Recognition of SoxS by a designed nanobody

SoxS is a thioredoxin-like protein of the sulfur-oxidizing bacterium Paracoccus. The site examined here comprised a strand, a neighboring helix and nearby loops.

Target sequence: MLALAVSAVPVGSAARAPADGIAPRGLALVMVDRAGCSFCDAWRREILPGYGAHAIGRALPLAVVPIDGPWPDGLVLDRAPQITPSFLILRDRVEIARLEGYPGARHFWAALDDLILAARPRGTG

Starting nanobody: EVQLVESGGGLVQPGGSLRLSCAASGRTFSTYSMAWFRQAPGQEREFVAGINRDGLLKLYADSVRGRFTNSRDNSKNTLYLQMNSLRAEDTAVYYCAATESRGLFVSISPGGYDYWGQGTLVTVSS

Backbone model:
Amino acid sequence: MLALAVSAVPVGSAARAPADGIAPRGLALVMVDRAGCSFCDAWRREILPGYGAHAIGRALPLAVVPIDGPWPDGLVLDRAPQITPSFLILRDRVEIARLEGYPGARHFWAALDDLILAARPRGTG
Amino acid sequence: EVQLVESGGGLVQPGGSLRLSCAASGRTFSTYSMAWFRQAPGQEREFVAGINRDGLLKLYADSVRGRFTNSRDNSKNTLYLQMNSLRAEDTAVYYCAATESRGLFVSISPGGYDYWGQGTLVTVSS
Repeated sequence: MLALAVSAVPVGSAARAPADGIAPRGLALVMVDRAGCSFCDAWRREILPGYGAHAIGRALPLAVVPIDGPWPDGLVLDRAPQITPSFLILRDRVEIARLEGYPGARHFWAALDDLILAARPRGTG
Repeated sequence: EVQLVESGGGLVQPGGSLRLSCAASGRTFSTYSMAWFRQAPGQEREFVAGINRDGLLKLYADSVRGRFTNSRDNSKNTLYLQMNSLRAEDTAVYYCAATESRGLFVSISPGGYDYWGQGTLVTVSS
């Protein structure tokens, strides 16, 4: 795994390197985790090693957050996560899409692609 | 809260089609993310298809992708599942599920949904 979290250097006047690994601007994926979660462990074995090599993974810098916290400040979530794993797509720290549950290695990237496509701004509003 | 009632189940031959409906009553249907799950005897509930409140995000289990189409009509407070090319392994009780959400939300876990129907049986048998 390429740990280019260093390359996600904060930009702007309020931005110092975020302690939580989530940039204040742009897209991110938050994987909500819990110890003892077998589907979380499966995701770690099957997806995490290649995450940074995948085109979608490069577009969605990853942060892993324990469900019980501490949660990064300044996130606007649709609802408190209660399912692990959960995958939150954030734009500028605001949740714009969520998939609860891990659909398996074969389908994970397609599921994220579907969320990204649905989240694109529409001309009607 | 919302109450959900599934219908449209029945006996069908392999290769056949069925259309399931989930009628919702109670509060505003258009604020709910919805999904279909199914449960065969002796198995846990399995995700089939999910749809967010405005219908822009649809997700399907791999086993049904290309054969099943999930849709909703918010003016009729109804969720639909069109099932084509049915196979014996599609035999199960099909459940409609719902949870209130603000946007692009789908859960493949039963625990992501607060409200459930009583189910409708689909049997695919030659």

Residues were numbered sequentially along each chain, without an antibody numbering scheme. All structures and outcomes were computed predictions, untested by experiment.

Initially, the binder's CDR3 loop ran along target residues Arg98 to Glu100, while CDR2 rested against the helix. Swaps were made in the binder, and each variant was compared with the reference, the best design up to that point.

In CDR3, p.Ser107Asn replaced a serine that hydrogen-bonded to and packed against target Glu100. Predicted binding was greatly diminished. No reliable pose emerged, suggesting that the larger amide could not stand in for the compact hydroxyl.

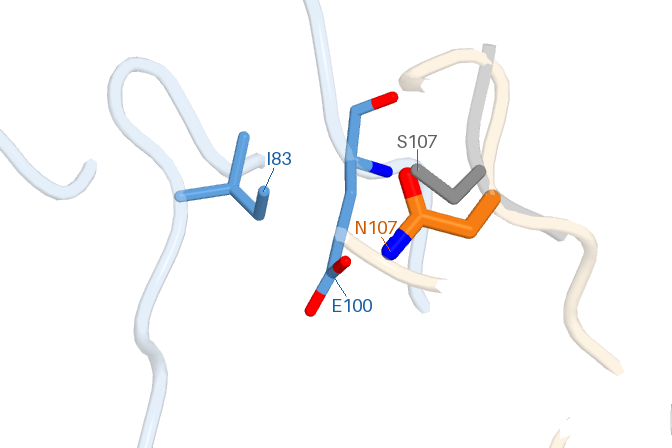
p.Ser107Asn on the reference pose near target Ile83 and Glu100, with the old side chain gray, the new one orange and target residues blue. Here and below, any dashes link polar atoms that lie close in one sampled model; the description keeps to bonds found in a majority of the models.

The CDR3 swap p.Ser101Thr altered a residue that grazed target Asp78. Relative to the reference, it strengthened the predicted association and was carried forward. Threonine made equally little contact, so the interface did not explain the gain; its branched side chain may have steadied the loop.

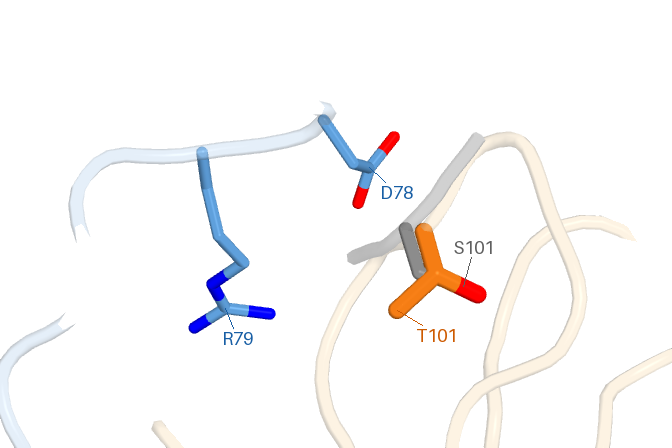
p.Ser101Thr beside target Asp78 and Arg79.

Next, p.Thr101Ser restored the serine near target Asp78, while p.Tyr113Phe changed a CDR3 residue with no lasting target contact. The variant's predicted engagement faded, and it was set aside. Neither position's contacts changed, although the backbone of binder Glu100 gained a hydrogen bond to target Arg79. The result fitted a preference for Thr101, but the lost tyrosine hydroxyl could also have mattered.

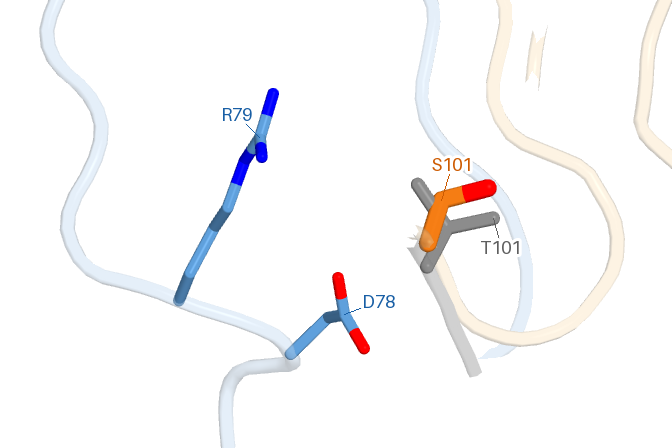
p.Thr101Ser beside target Asp78 and Arg79.

In CDR2, p.Leu57Thr shortened a side chain that lay against target Asp114 and Leu115. With this swap, the modelled complex was weaker. Threonine kept both partners, and hydrogen bonds appeared from binder Arg65 to target His107 and from the binder Glu100 backbone to target Arg79. However, binder Phe105 lost its packing on Arg79, which may have outweighed those gains in this background.

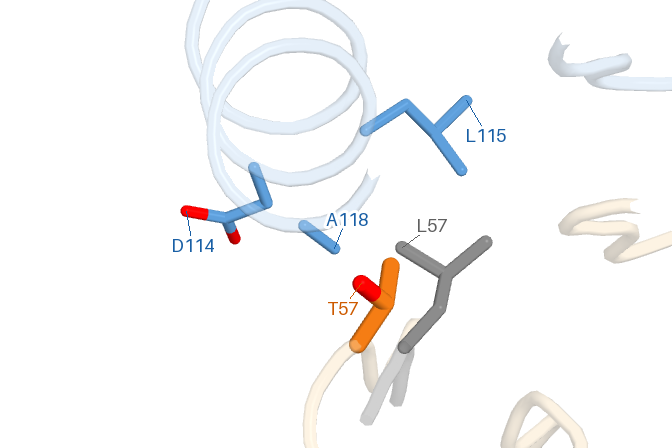
p.Leu57Thr facing target Asp114, Leu115 and Ala118.

Another variant combined p.Leu57Ile, at the same helix contact, with p.Thr101His and p.Arg102Ile, both beside target Asp78, and p.Leu104Ile. Arg102 had packed on Asp78 and bonded to it through its backbone; Leu104 had touched target Ala97, Ala118 and Ala119 and paired backbones with Arg98. These swaps left a far weaker predicted binder, with no dependable pose. Branching near the backbone might have spoiled the fit at 104, but no swap was isolated.

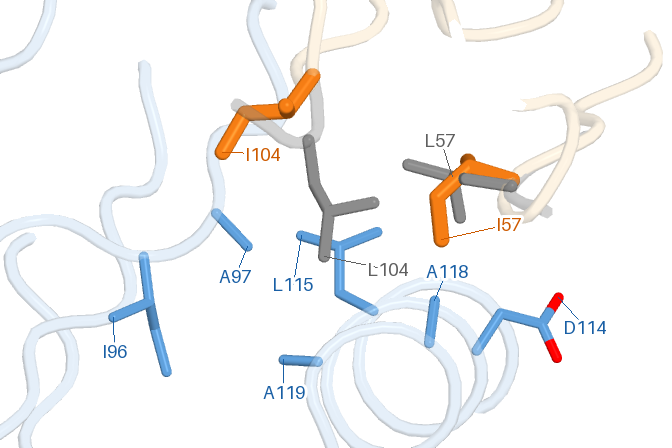
p.Leu104Ile and p.Leu57Ile on the reference pose, near target Ile96, Ala97, Asp114, Leu115, Ala118 and Ala119.

The pair p.Leu104Glu and p.Phe105Tyr changed the leucine among the target's alanines and the ring lying on target Arg79, Arg98 and Glu100. Computed binding fell sharply, and the binder could not be placed with confidence. A carboxylate in that nonpolar patch was a plausible cause, though tyrosine's contribution remained unknown.

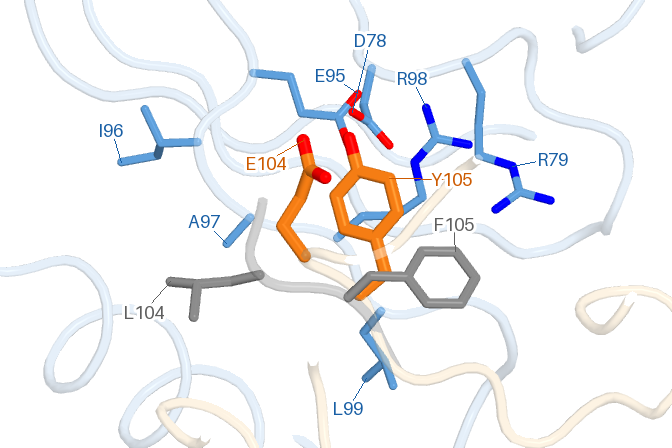
p.Leu104Glu and p.Phe105Tyr on the reference pose, near target Asp78, Arg79 and Glu95 through Leu99.

Together, p.Arg102Lys and p.Ser107Leu altered residues bonded to target Asp78 and Glu100, respectively. Relative to the reference, they weakened the predicted association. The binder adopted a different pose, with Lys102 forming a salt bridge to target Asp68 and Leu107 lying on target Leu77 and Arg79. Leucine's inability to replace the serine hydrogen bond may have encouraged the move.

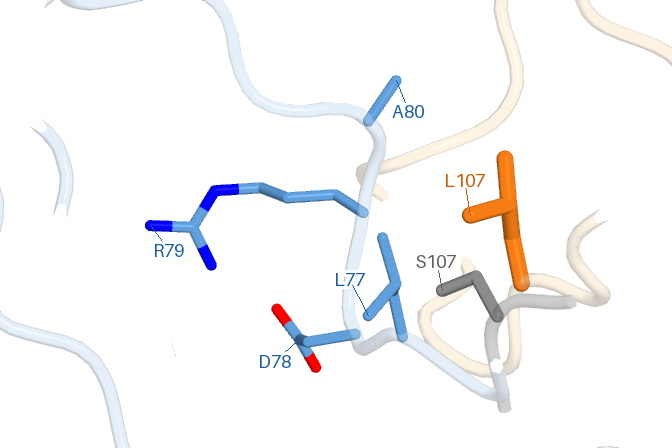
p.Ser107Leu near target Leu77 through Ala80, with the reference binder laid onto the variant's pose.

A further CDR3 variant carried p.Val106Phe, p.Ile108Pro, p.Ser109Tyr and p.Asp114Val. Val106 had paired backbones with target Arg98 and Glu100, and Ile108 with Glu100 while packing on Gly101 and Tyr102. Binder Ser109 had touched target Ile83, and binder Asp114 had brushed Arg79. Predicted engagement faded steeply, leaving no credible pose. Proline lacks a backbone amide hydrogen and could have broken the pairing, while the added rings may have crowded it.

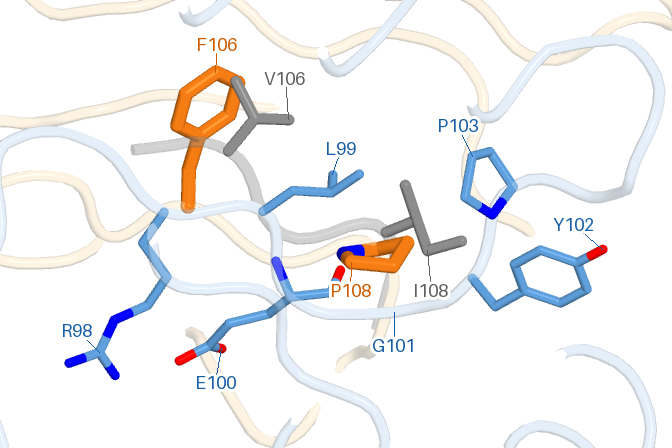
p.Ile108Pro and p.Val106Phe on the reference pose, along target Arg98 through Pro103.

The strand-pairing positions again received p.Val106Phe and p.Ile108Pro, now with p.Leu56Asp, at a CDR2 position without steady contact, and p.Thr99Glu, replacing a hydrogen-bond partner of target Arg79. The modelled complex was much weaker, and its arrangement was uncertain. Suspicion fell on the two shared swaps, although neither was tested alone.

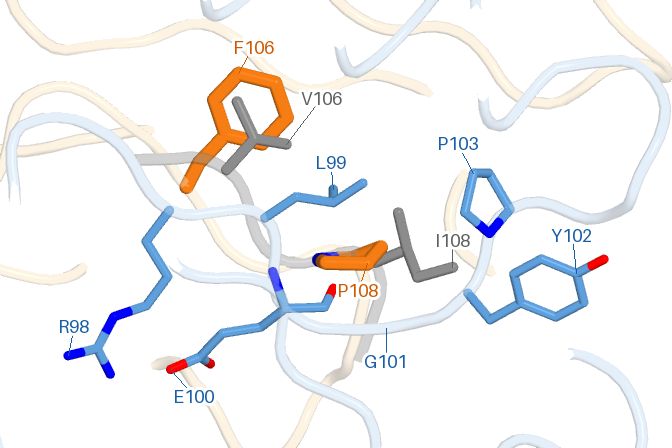
p.Ile108Pro and p.Val106Phe on the reference pose, beside target Arg98 through Pro103.

Another combination joined p.Leu56Met, at the noncontacting position, p.Leu57Thr, against the helix, p.Phe105His, at the ring on target Arg79, Arg98 and Glu100, and p.Val106Ile, in the paired stretch. It yielded a stronger predicted binder and became the reference. His105 exchanged the ring's packing for a hydrogen bond to target Glu100, while Thr57 and Ile106 kept their predecessors' contacts. The bonds to target His107 and Arg79 seen with Thr57 alone returned. Histidine may have suited the charged surroundings, but credit belonged to the combination.

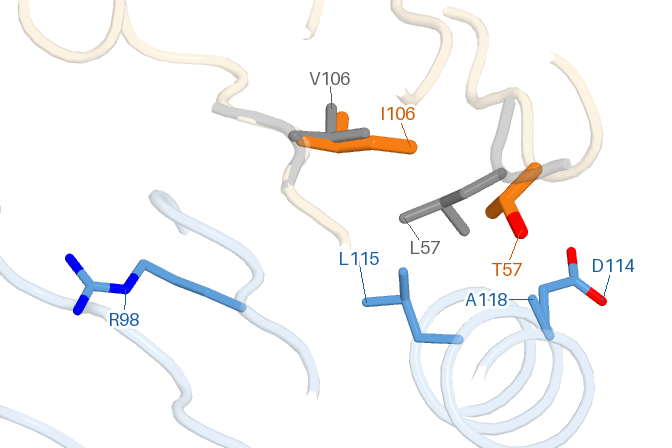
p.Leu57Thr and p.Val106Ile near target Arg98, Asp114, Leu115 and Ala118.

In this background, p.Ser107Asn again replaced the serine bonded to target Glu100. Predicted binding was severely diminished. Once more no trustworthy pose formed, supporting the inference that the position needed a small hydroxyl-bearing side chain.

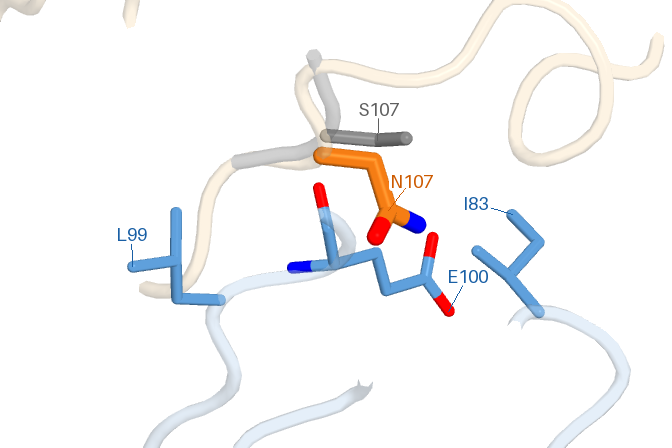
p.Ser107Asn on the reference pose, near target Ile83, Leu99 and Glu100.

In CDR3, p.Gly111Ser added a side chain where glycine had scarcely reached target Ile83. Relative to the reference, the predicted association was essentially unaltered, and the swap was not kept. Serine packed on Ile83, but apparently added little by itself.

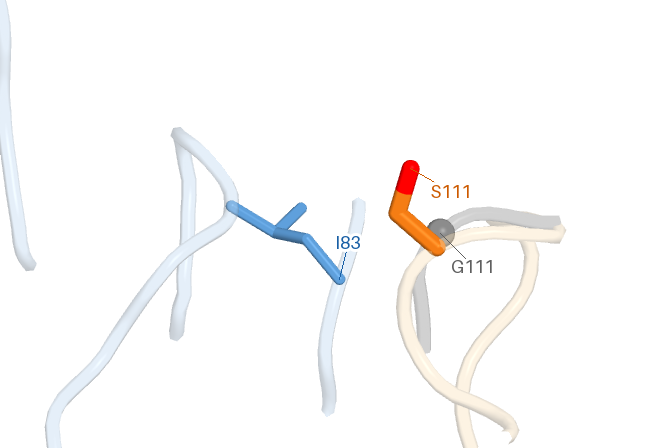
p.Gly111Ser beside target Ile83.

The pair p.Leu59Val and p.Ile106Met changed a CDR2 leucine that skimmed target Leu99 and Ala111, and the isoleucine paired with the strand. The variant's predicted engagement faded markedly. Val59 made no steady contact, whereas Met106 kept the backbone bonds and packed on Leu99, and binder Arg102 gained a salt bridge to target Asp78. These contacts did not explain so large a loss; valine's shorter reach or methionine's flexibility may have contributed.

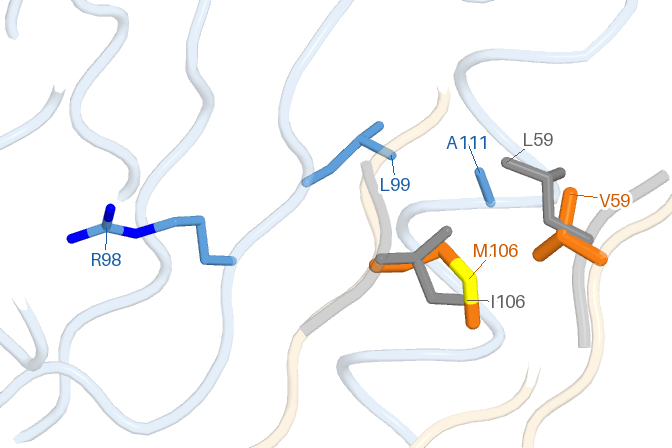
p.Ile106Met and p.Leu59Val near target Arg98, Leu99 and Ala111.

Then p.Asn52Ser, at a CDR2 position lacking steady contact, accompanied p.Gly111Ser at the edge of target Ile83. With both introduced, the modelled complex was tighter, and the variant became the reference. Ser111 packed on Ile83, while Ser52 still had no regular partner. Since Ser111 alone had been neutral, Ser52 probably helped indirectly, by itself or in concert with it.

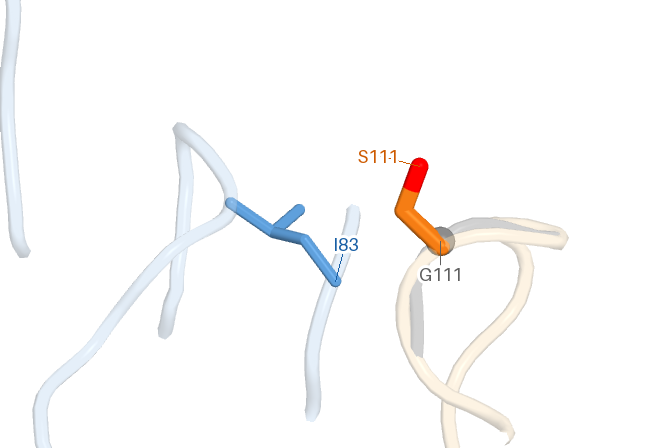
p.Gly111Ser next to target Ile83.

A variant bearing p.Thr57Ser, p.Leu104Lys, p.Ser107Ala and p.Gly112Lys altered the helix contact, the leucine among the target's alanines, the serine bonded to target Glu100 and a glycine grazing target Arg79, Ile83 and Glu100. These swaps left a much weaker predicted binder, without a convincing pose. Charge at 104 and loss of the hydroxyl at 107 were likely liabilities, though their effects could not be separated.

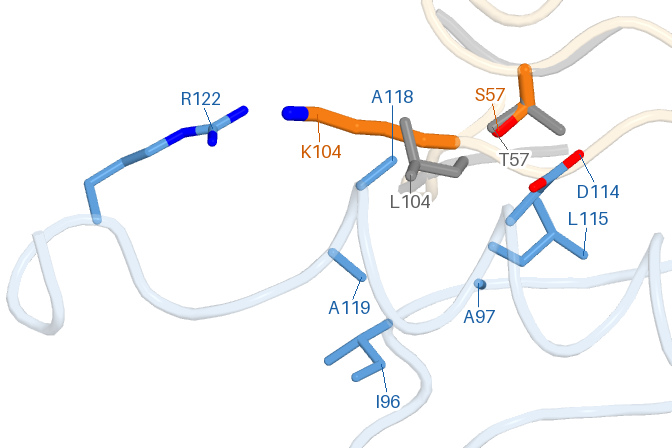
p.Leu104Lys and p.Thr57Ser on the reference pose, near target Ile96, Ala97, Asp114, Leu115, Ala118, Ala119 and Arg122.

The best design carried p.Asn52Ser, p.Leu56Met, p.Leu57Thr, p.Ser101Thr, p.Phe105His, p.Val106Ile and p.Gly111Ser. It had a confidently modelled interface and was predicted to bind far better than the starting nanobody.

Final sequence: EVQLVESGGGLVQPGGSLRLSCAASGRTFSTYSMAWFRQAPGQEREFVAGISRDGMTKLYADSVRGRFTNSRDNSKNTLYLQMNSLRAEDTAVYYCAATETRGLHISISPSGYDYWGQGTLVTVSS

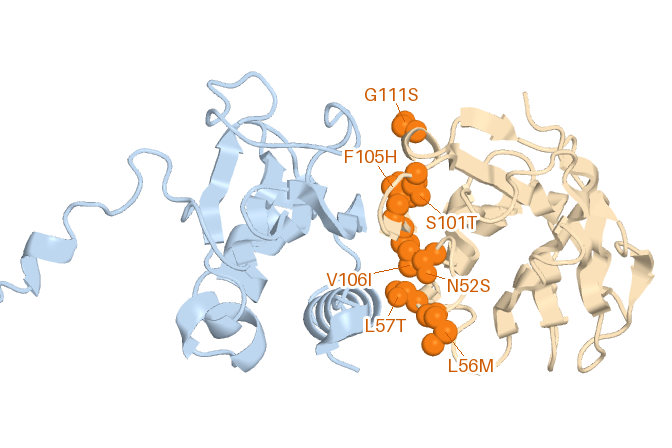
The final complex, with the target pale blue, the binder pale orange and side chains differing from the start as orange spheres.

Overall, the predictions favored a CDR3 that paired backbones with target Ile96, Arg98 and Glu100 through binder positions 104, 106 and 108. These held aliphatic side chains: Leu104 against the target's alanines, Ile106 on Leu99, and Ile108 on Gly101 and Tyr102. Target Glu100 was served by hydrogen bonds from His105 and especially the small Ser107. Around this core, binder Thr99, Glu100 and Arg102 bonded to the target's Asp78–Arg79 loop, serines 109 and 111 met Ile83, Thr57 and Leu59 touched the helix and Pro103 respectively, and framework Asp62 and Arg65 contacted His107. Threonine at 101 and serine at 52 were favored despite little or no contact.

The predictions most clearly disfavored asparagine at 107. On the less certain evidence of combined swaps, they also disfavored other replacements there, charge at 104, phenylalanine at 106 with proline at 108, and valine at 59 with methionine at 106.